# Tuning a minibinder against MraZ

We began with a helical minibinder of 93 residues, sitting with its first, third and fourth helices against the transcriptional regulator MraZ from Candidatus Marinimicrobia.

The starting binder: SAEQAYFTRMFKLIMRAQAKVIQRKLGNEEALQKFEKAIEKITKKLEQPGVSPEEREKLGDEGWDAFYDIMDEYGDEDDEDVEAYRDQRRNRR

The target: MTPEPNSFLGEYRYTIDEKGRVNVPAPFRKVLHPANNRTFVISKSIAKDKCLVAMPFEEWSLFEENLTRKLLRMNPIDQKWLRDLTRYATICRYDSQGRITIPKSLLEVAGLTNDAVIIGMLKQIEIWDPGELDKKSSDDEKLTEEQLAALAEKIVL

Predicted complex (target, then binder):
Amino acid sequence: MTPEPNSFLGEYRYTIDEKGRVNVPAPFRKVLHPANNRTFVISKSIAKDKCLVAMPFEEWSLFEENLTRKLLRMNPIDQKWLRDLTRYATICRYDSQGRITIPKSLLEVAGLTNDAVIIGMLKQIEIWDPGELDKKSSDDEKLTEEQLAALAEKIVL
Amino acid sequence: SAEQAYFTRMFKLIMRAQAKVIQRKLGNEEALQKFEKAIEKITKKLEQPGVSPEEREKLGDEGWDAFYDIMDEYGDEDDEDVEAYRDQRRNRR
Repeated sequence: MTPEPNSFLGEYRYTIDEKGRVNVPAPFRKVLHPANNRTFVISKSIAKDKCLVAMPFEEWSLFEENLTRKLLRMNPIDQKWLRDLTRYATICRYDSQGRITIPKSLLEVAGLTNDAVIIGMLKQIEIWDPGELDKKSSDDEKLTEEQLAALAEKIVL
Repeated sequence: SAEQAYFTRMFKLIMRAQAKVIQRKLGNEEALQKFEKAIEKITKKLEQPGVSPEEREKLGDEGWDAFYDIMDEYGDEDDEDVEAYRDQRRNRR
């Protein structure tokens, strides 16, 4: 743990320019260890959410290692899912102005056009089209008491 | 130092990943060898005792610059990923 923040927290809105460039929030840039050298891996969400996920390179490496251990290489569904994930995963570095360039294929997968909502999710970042985020919020807003209890037990708080 | 060792390990991992990108996108042995030689030189500097945090960051930047230079010199102008790398390039002037 350092004196700098070590988690991505908060929500930010930025425009996406014609070349697919979008700002990385300054507070998120301060989370990165200097050894990371401003490096993210951007990929599609592993859930069925229509968004992008950006991880610092070292978090992606841990995620990738964990996936390799847990997925059955012989399972056709796991192989298709893994192929979809890794096919679009892109190693990006933000520039001196704090912007990353998101490939067009990833923008299309997430429905991103003119605006991005960037959300800190502790060890990773989500990048959403505002309209898709609104749809997700409406669909998922209601958790039952049973679901909340199960989540609390799973987290072991 | 432990911090220097961690930086060097992270640098190597990132550059190894970028070497795989070079191999997949370009399929060009000359490009790969040129990149790997540049990274080897930078790695030796990172492994010297007494490298300051500022020097480590600059060396990391040099590794990325080497990657961008390879993609610029050998990259297909029609490739969307190559164009994205050019947008990420640091000012070399």

Every structure and binding effect here was computed, not measured.

On helix 1, the binder's Y6, F7 and M10 gathered around target A35, while I14 and A17 met target F57. On helix 3, W64 rested against target T39, I91 and R93, and D61 formed salt bridges with target R38 and R93. Helix 4 reached target K19, T101, K104 and S105. Each round mutated the best binder so far, which we'll call the parent sequence.

## Round 1

Y6->W + E80->D came out behind in the prediction. Tryptophan kept the tyrosine's contacts with target H33 and A35 and added a hydrogen bond to H33. The shorter acid at 80 still touched target K104 but lost its hydrogen bond to the S105 backbone. We couldn't assign the setback to either mutation alone, and neither was kept.

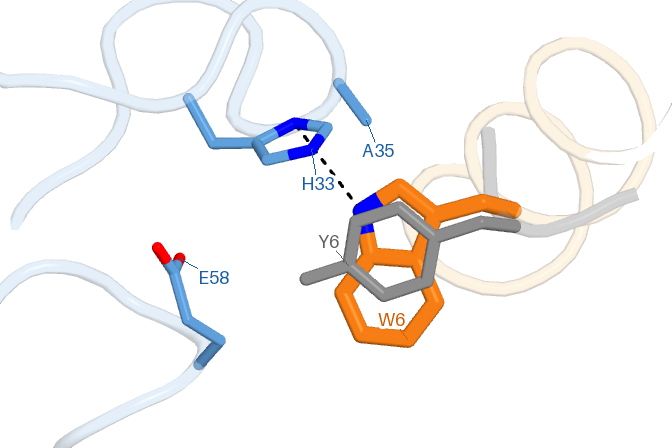
Y6->W near target H33, A35 and E58, with the old side chain gray, the new one orange and target residues blue. In every panel, a dashed line is a polar contact in that particular model; the text follows the consensus of the predictions, so the two can differ.

## Round 2

A17->F + E80->Q left predicted binding about the same, so the parent stood. Where alanine had met only target F57, phenylalanine also reached V41, W60, A89 and I91, a broad hydrophobic patch. Glutamine, meanwhile, gave up the hydrogen bond to target S105. A gain and a loss may have cancelled.

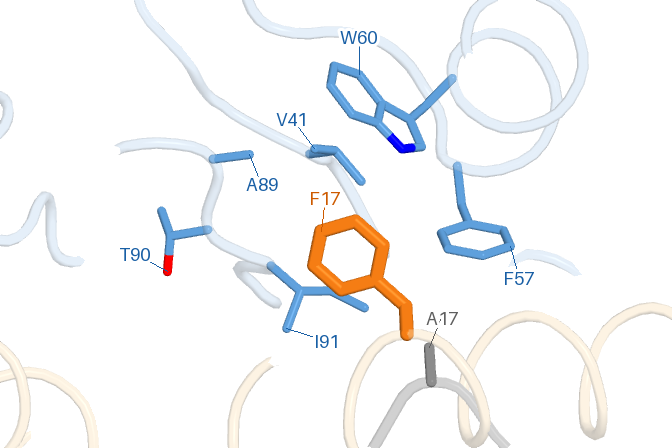
A17->F among target V41, F57, W60, A89 and I91.

## Round 3

A17->M + E80->D was predicted to boost binding and became the parent sequence. Flexible methionine extended from helix 1 to target V41, F57 and I91, and this time D80 preserved the hydrogen bond to the target's S105 backbone. Binder M10 and L13 also settled against target F57. Since the same aspartate had appeared in the losing first round, filling the hydrophobic patch seemed the likelier explanation.

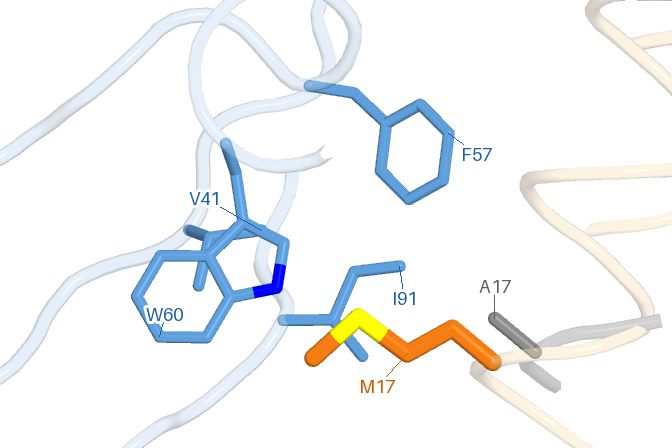
A17->M with target V41, F57, W60 and I91.

## Round 4

With L13->G + A84->L, the prediction hardly moved, and neither was retained. Glycine surrendered most of the leucine's contact with target F57, while the new leucine on helix 4 touched target T101 as well as P103. Packing gained at one site perhaps offset packing lost at the other.

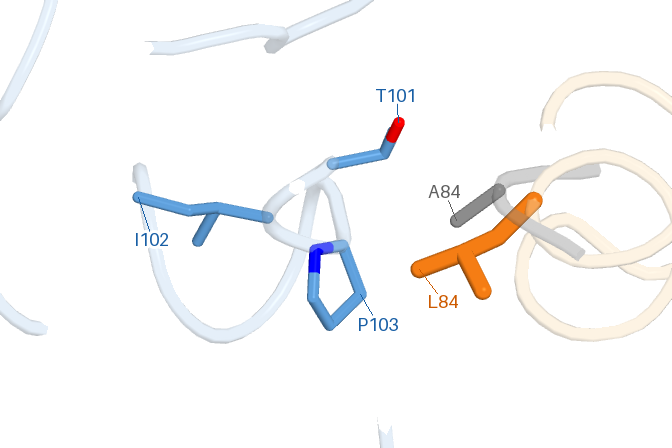
A84->L beside target T101, I102 and P103.

## Round 5

M17->L + A84->Y came out far behind in the prediction. Leucine, branched and shorter than methionine, no longer reached target V41. Tyrosine added contacts with target T90 and T101, including a backbone hydrogen bond to the latter. Elsewhere, though, binder I14 lost its contact with target T39, and W64 its hydrogen bond to that residue. The pair may have shifted how the binder sat, and it was discarded.

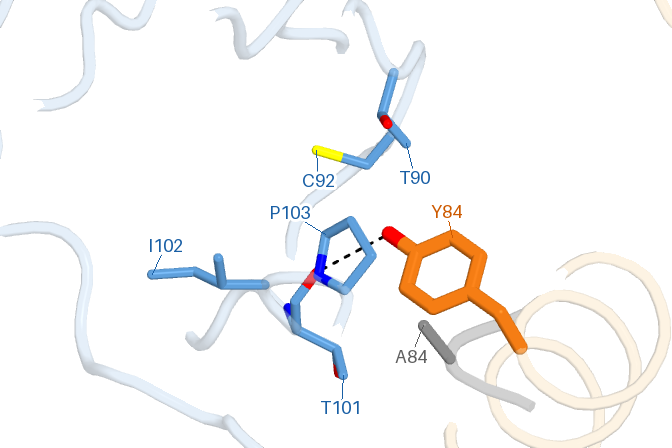
A84->Y alongside target T90, C92, T101 and P103.

## Round 6

T8->V + Y68->L came out ahead in the prediction, and both were carried forward. Before and after, position 8 had no lasting target contact and position 68 only grazed target R93, so their own contacts didn't explain it. The effect may have been indirect: salt bridges appeared from binder D61 to target R38 and from binder D65 to target R93.

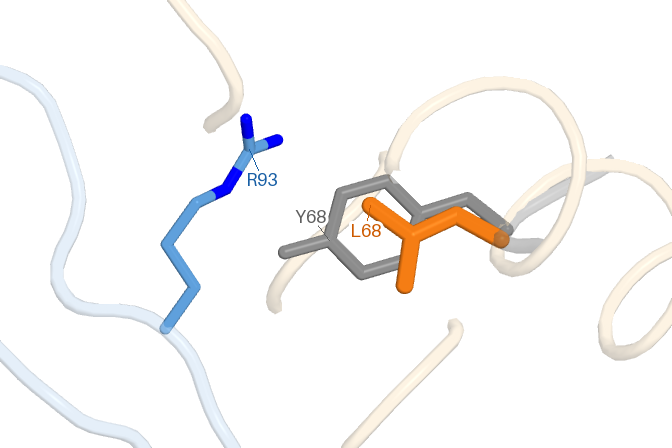
Y68->L near target R93.

## Round 7

Q18->L + K20->R was predicted to boost binding, giving us a new parent sequence. Both helix 1 positions had only brushed the target. Now leucine rested against target I91, a natural match of hydrophobic side chains, and arginine formed a salt bridge with target E64. Either or both could have supplied the gain.

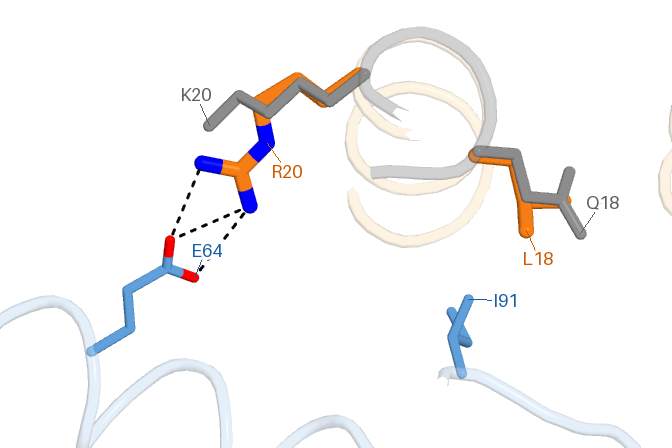
Q18->L + K20->R with target E64 and I91.

## Round 8

M10->Y + M17->L was predicted to diminish binding and was dropped. Tyrosine retained the contacts with target A35, F57 and E58 and added N36. Leucine at 17 kept target F57 but lost V41, W60 and I91. That leucine had now featured in two setbacks, suggesting that reach mattered here, although it was never tested alone.

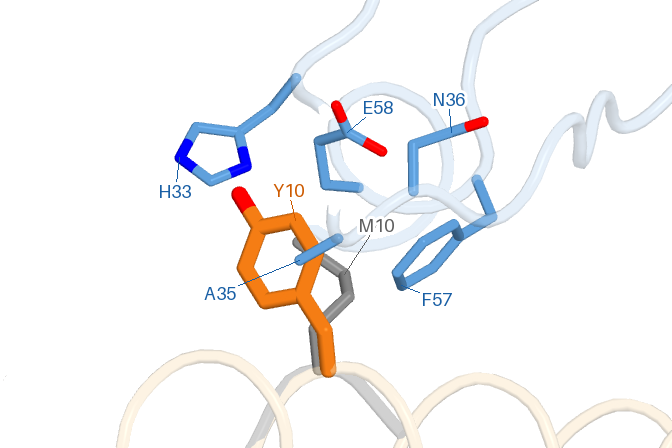
M10->Y among target H33, A35, N36, F57 and E58.

## Round 9

R24->M + D87->P fell behind the parent in the prediction. Binder R24 had merely skimmed target A89, and methionine found no steady partner. D87 had more to lose: a salt bridge with target R21, a hydrogen bond to T101 and contact with K19. Proline made none of these. Lacking a backbone NH, it may also have distorted helix 4, where binder D80 and Q88 lost hydrogen bonds to the target.

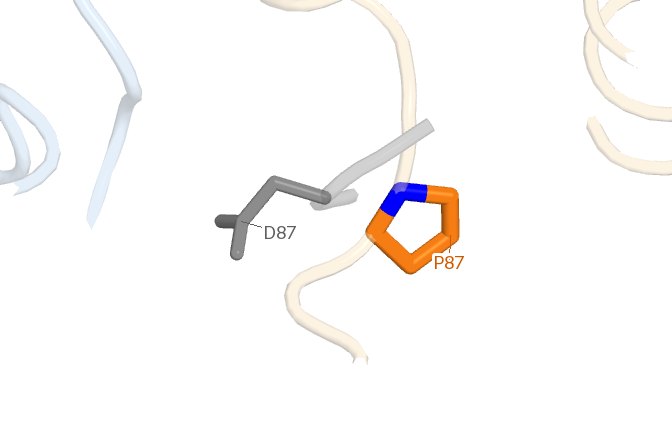
D87->P, with the old binder overlaid on the new pose and no target residue near enough to draw.

## Round 10

M10->K + D80->L was predicted to diminish binding sharply. The binder could no longer be placed reliably, so we had no new contacts to read. Lysine put a charge where methionine had lain against target A35, F57 and E58, and leucine replaced the acid that had hydrogen-bonded to target S105. Which mattered more remained unknown, and the parent stayed.

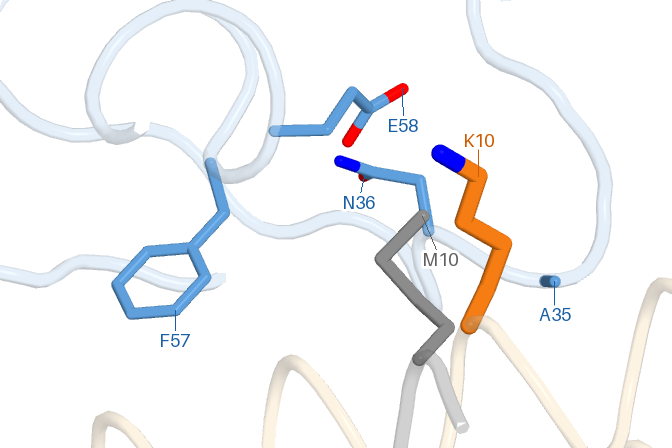
M10->K with target A35, N36, F57 and E58.

## Round 11

M10->E + E57->V finished about level in the prediction and wasn't adopted. Glutamate at 10 lost target F57 and sat close to the like charge of target E58. Binder position 57 only grazed target P34 and N37 with either side chain. You might have expected a penalty, and the contacts didn't explain its absence.

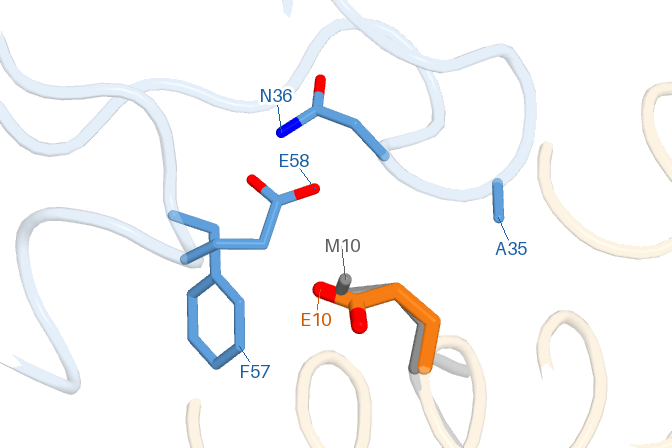
M10->E near target A35, N36, F57 and E58.

## Round 12

M10->E + I14->Q came out behind in the prediction and was set aside. Glutamate again sat near target E58. Glutamine stayed against target T39 and F57 and made hydrogen bonds to T39 and the N36 backbone, but binder D61 lost its bonds to target N37. With glutamate tolerated a round earlier, suspicion fell on position 14, where new hydrogen bonds may not have repaid the cost of taking an amide out of water.

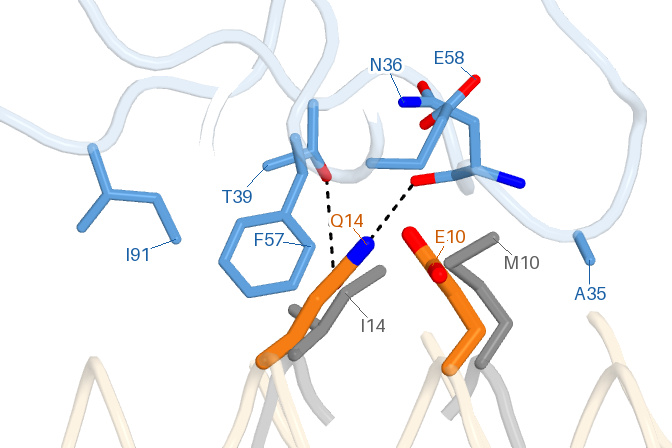
M10->E + I14->Q beside target N36, T39, F57 and E58.

## Round 13

F7->Y + E57->R made little difference to predicted binding, leaving the parent in place. Tyrosine preserved the ring's contacts with target P34 and A35 and added H33. Arginine at binder position 57 only brushed target N37, so this position was probably too peripheral for even a charge reversal to matter.

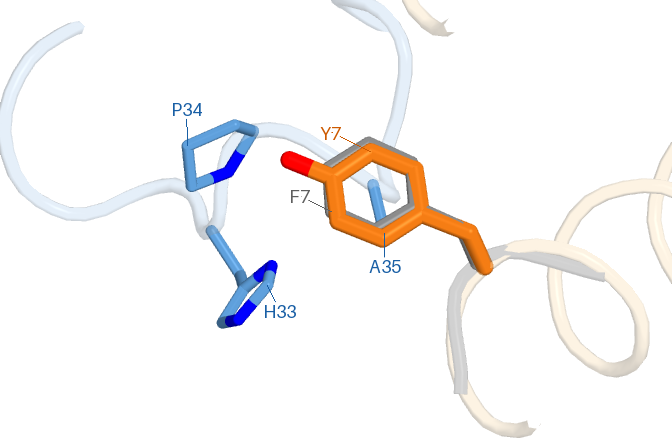
F7->Y with target H33, P34 and A35.

## Round 14

F7->L + D80->N was predicted to diminish binding, and neither was kept. Leucine held target A35 but lost P34, a proline of the kind that aromatic rings often stack against. Asparagine touched target K104 instead of hydrogen-bonding to S105. Either loss could have contributed.

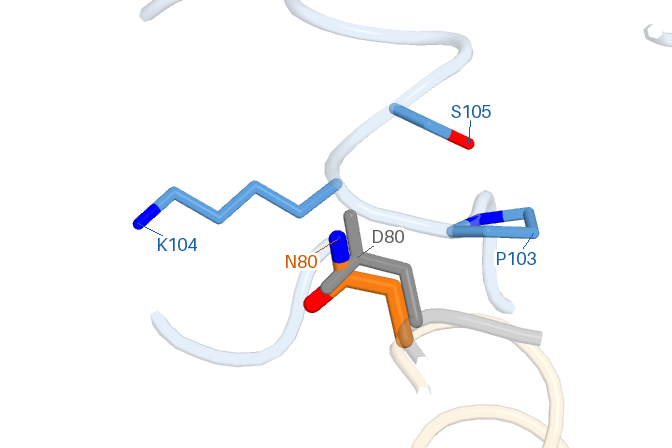
D80->N near target P103, K104 and S105.

## Round 15

For D65->N + R92->Q, the prediction was roughly a tie, and the parent remained. The salt bridge from position 65 to target R93 became a hydrogen bond, while position 92 stayed at the fringe of that arginine. A neutral polar partner apparently sufficed, perhaps because binder D61 still supplied a negative charge.

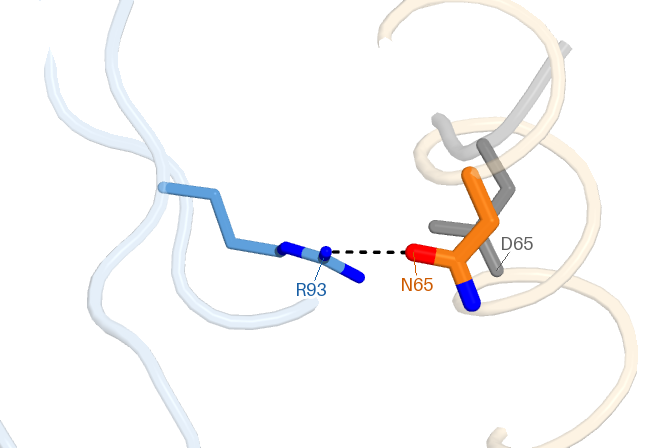
D65->N beside target R93.

## Round 16

D87->N + N91->S left predicted binding essentially unchanged and wasn't carried forward. Asparagine lost the links to target R21 and T101 but stayed against K19, hydrogen-bonding to its backbone. Serine gave up only faint contacts with target R21 and D95. So the salt bridge looked dispensable, hinting that round 9 had suffered from more than a lost charge.

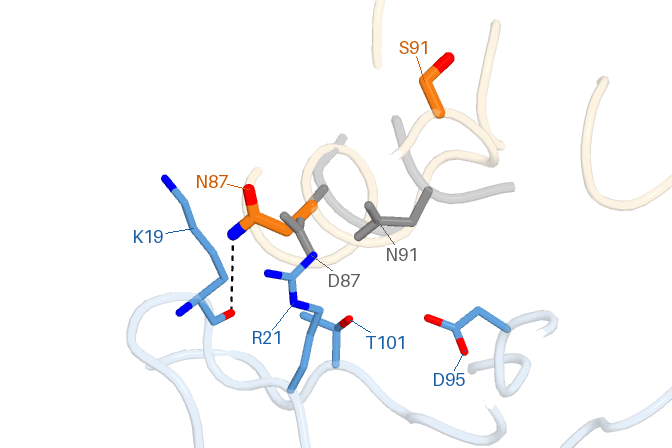
D87->N + N91->S with target K19, R21, D95 and T101.

## What the predictions favored

The best design was the parent sequence from round 7, carrying T8->V + A17->M + Q18->L + K20->R + Y68->L + E80->D. It came out far ahead of the start in the prediction, with a confidently modelled interface.

Its sequence: SAEQAYFVRMFKLIMRMLARVIQRKLGNEEALQKFEKAIEKITKKLEQPGVSPEEREKLGDEGWDAFLDIMDEYGDEDDDDVEAYRDQRRNRR

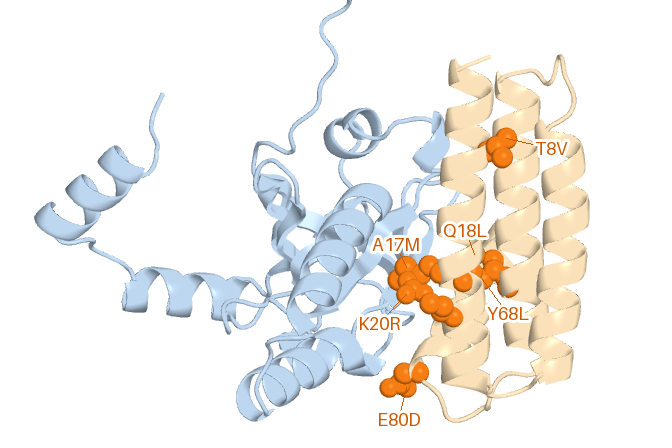
The final complex, with the target pale blue, the binder pale orange and side chains that differ from the start as orange spheres.

So what did MraZ want? Since mutations came in pairs, preferences at single positions remained inferences. On helix 1, the predictions favored hydrophobic side chains over the target's F57 and I91 patch: isoleucine at 14, a long methionine at 17 and leucine at 18. Flanking these were an aromatic ring at 7 for target P34 and arginine at 20 for target E64.

On helix 3, the favored design kept W64 against target T39, I91 and R93, and acidic D61 beside target R38 and R93, though neither binder residue was varied. On helix 4, it had an aspartate at 80 bonding to the target's S105 backbone. Binder positions 65 and 87 accepted either an acid or an amide.

The predictions argued against combinations that put leucine at 7 or 17, glutamine at 14 or proline at 87, and most strongly against M17->L + A84->Y and M10->K + D80->L.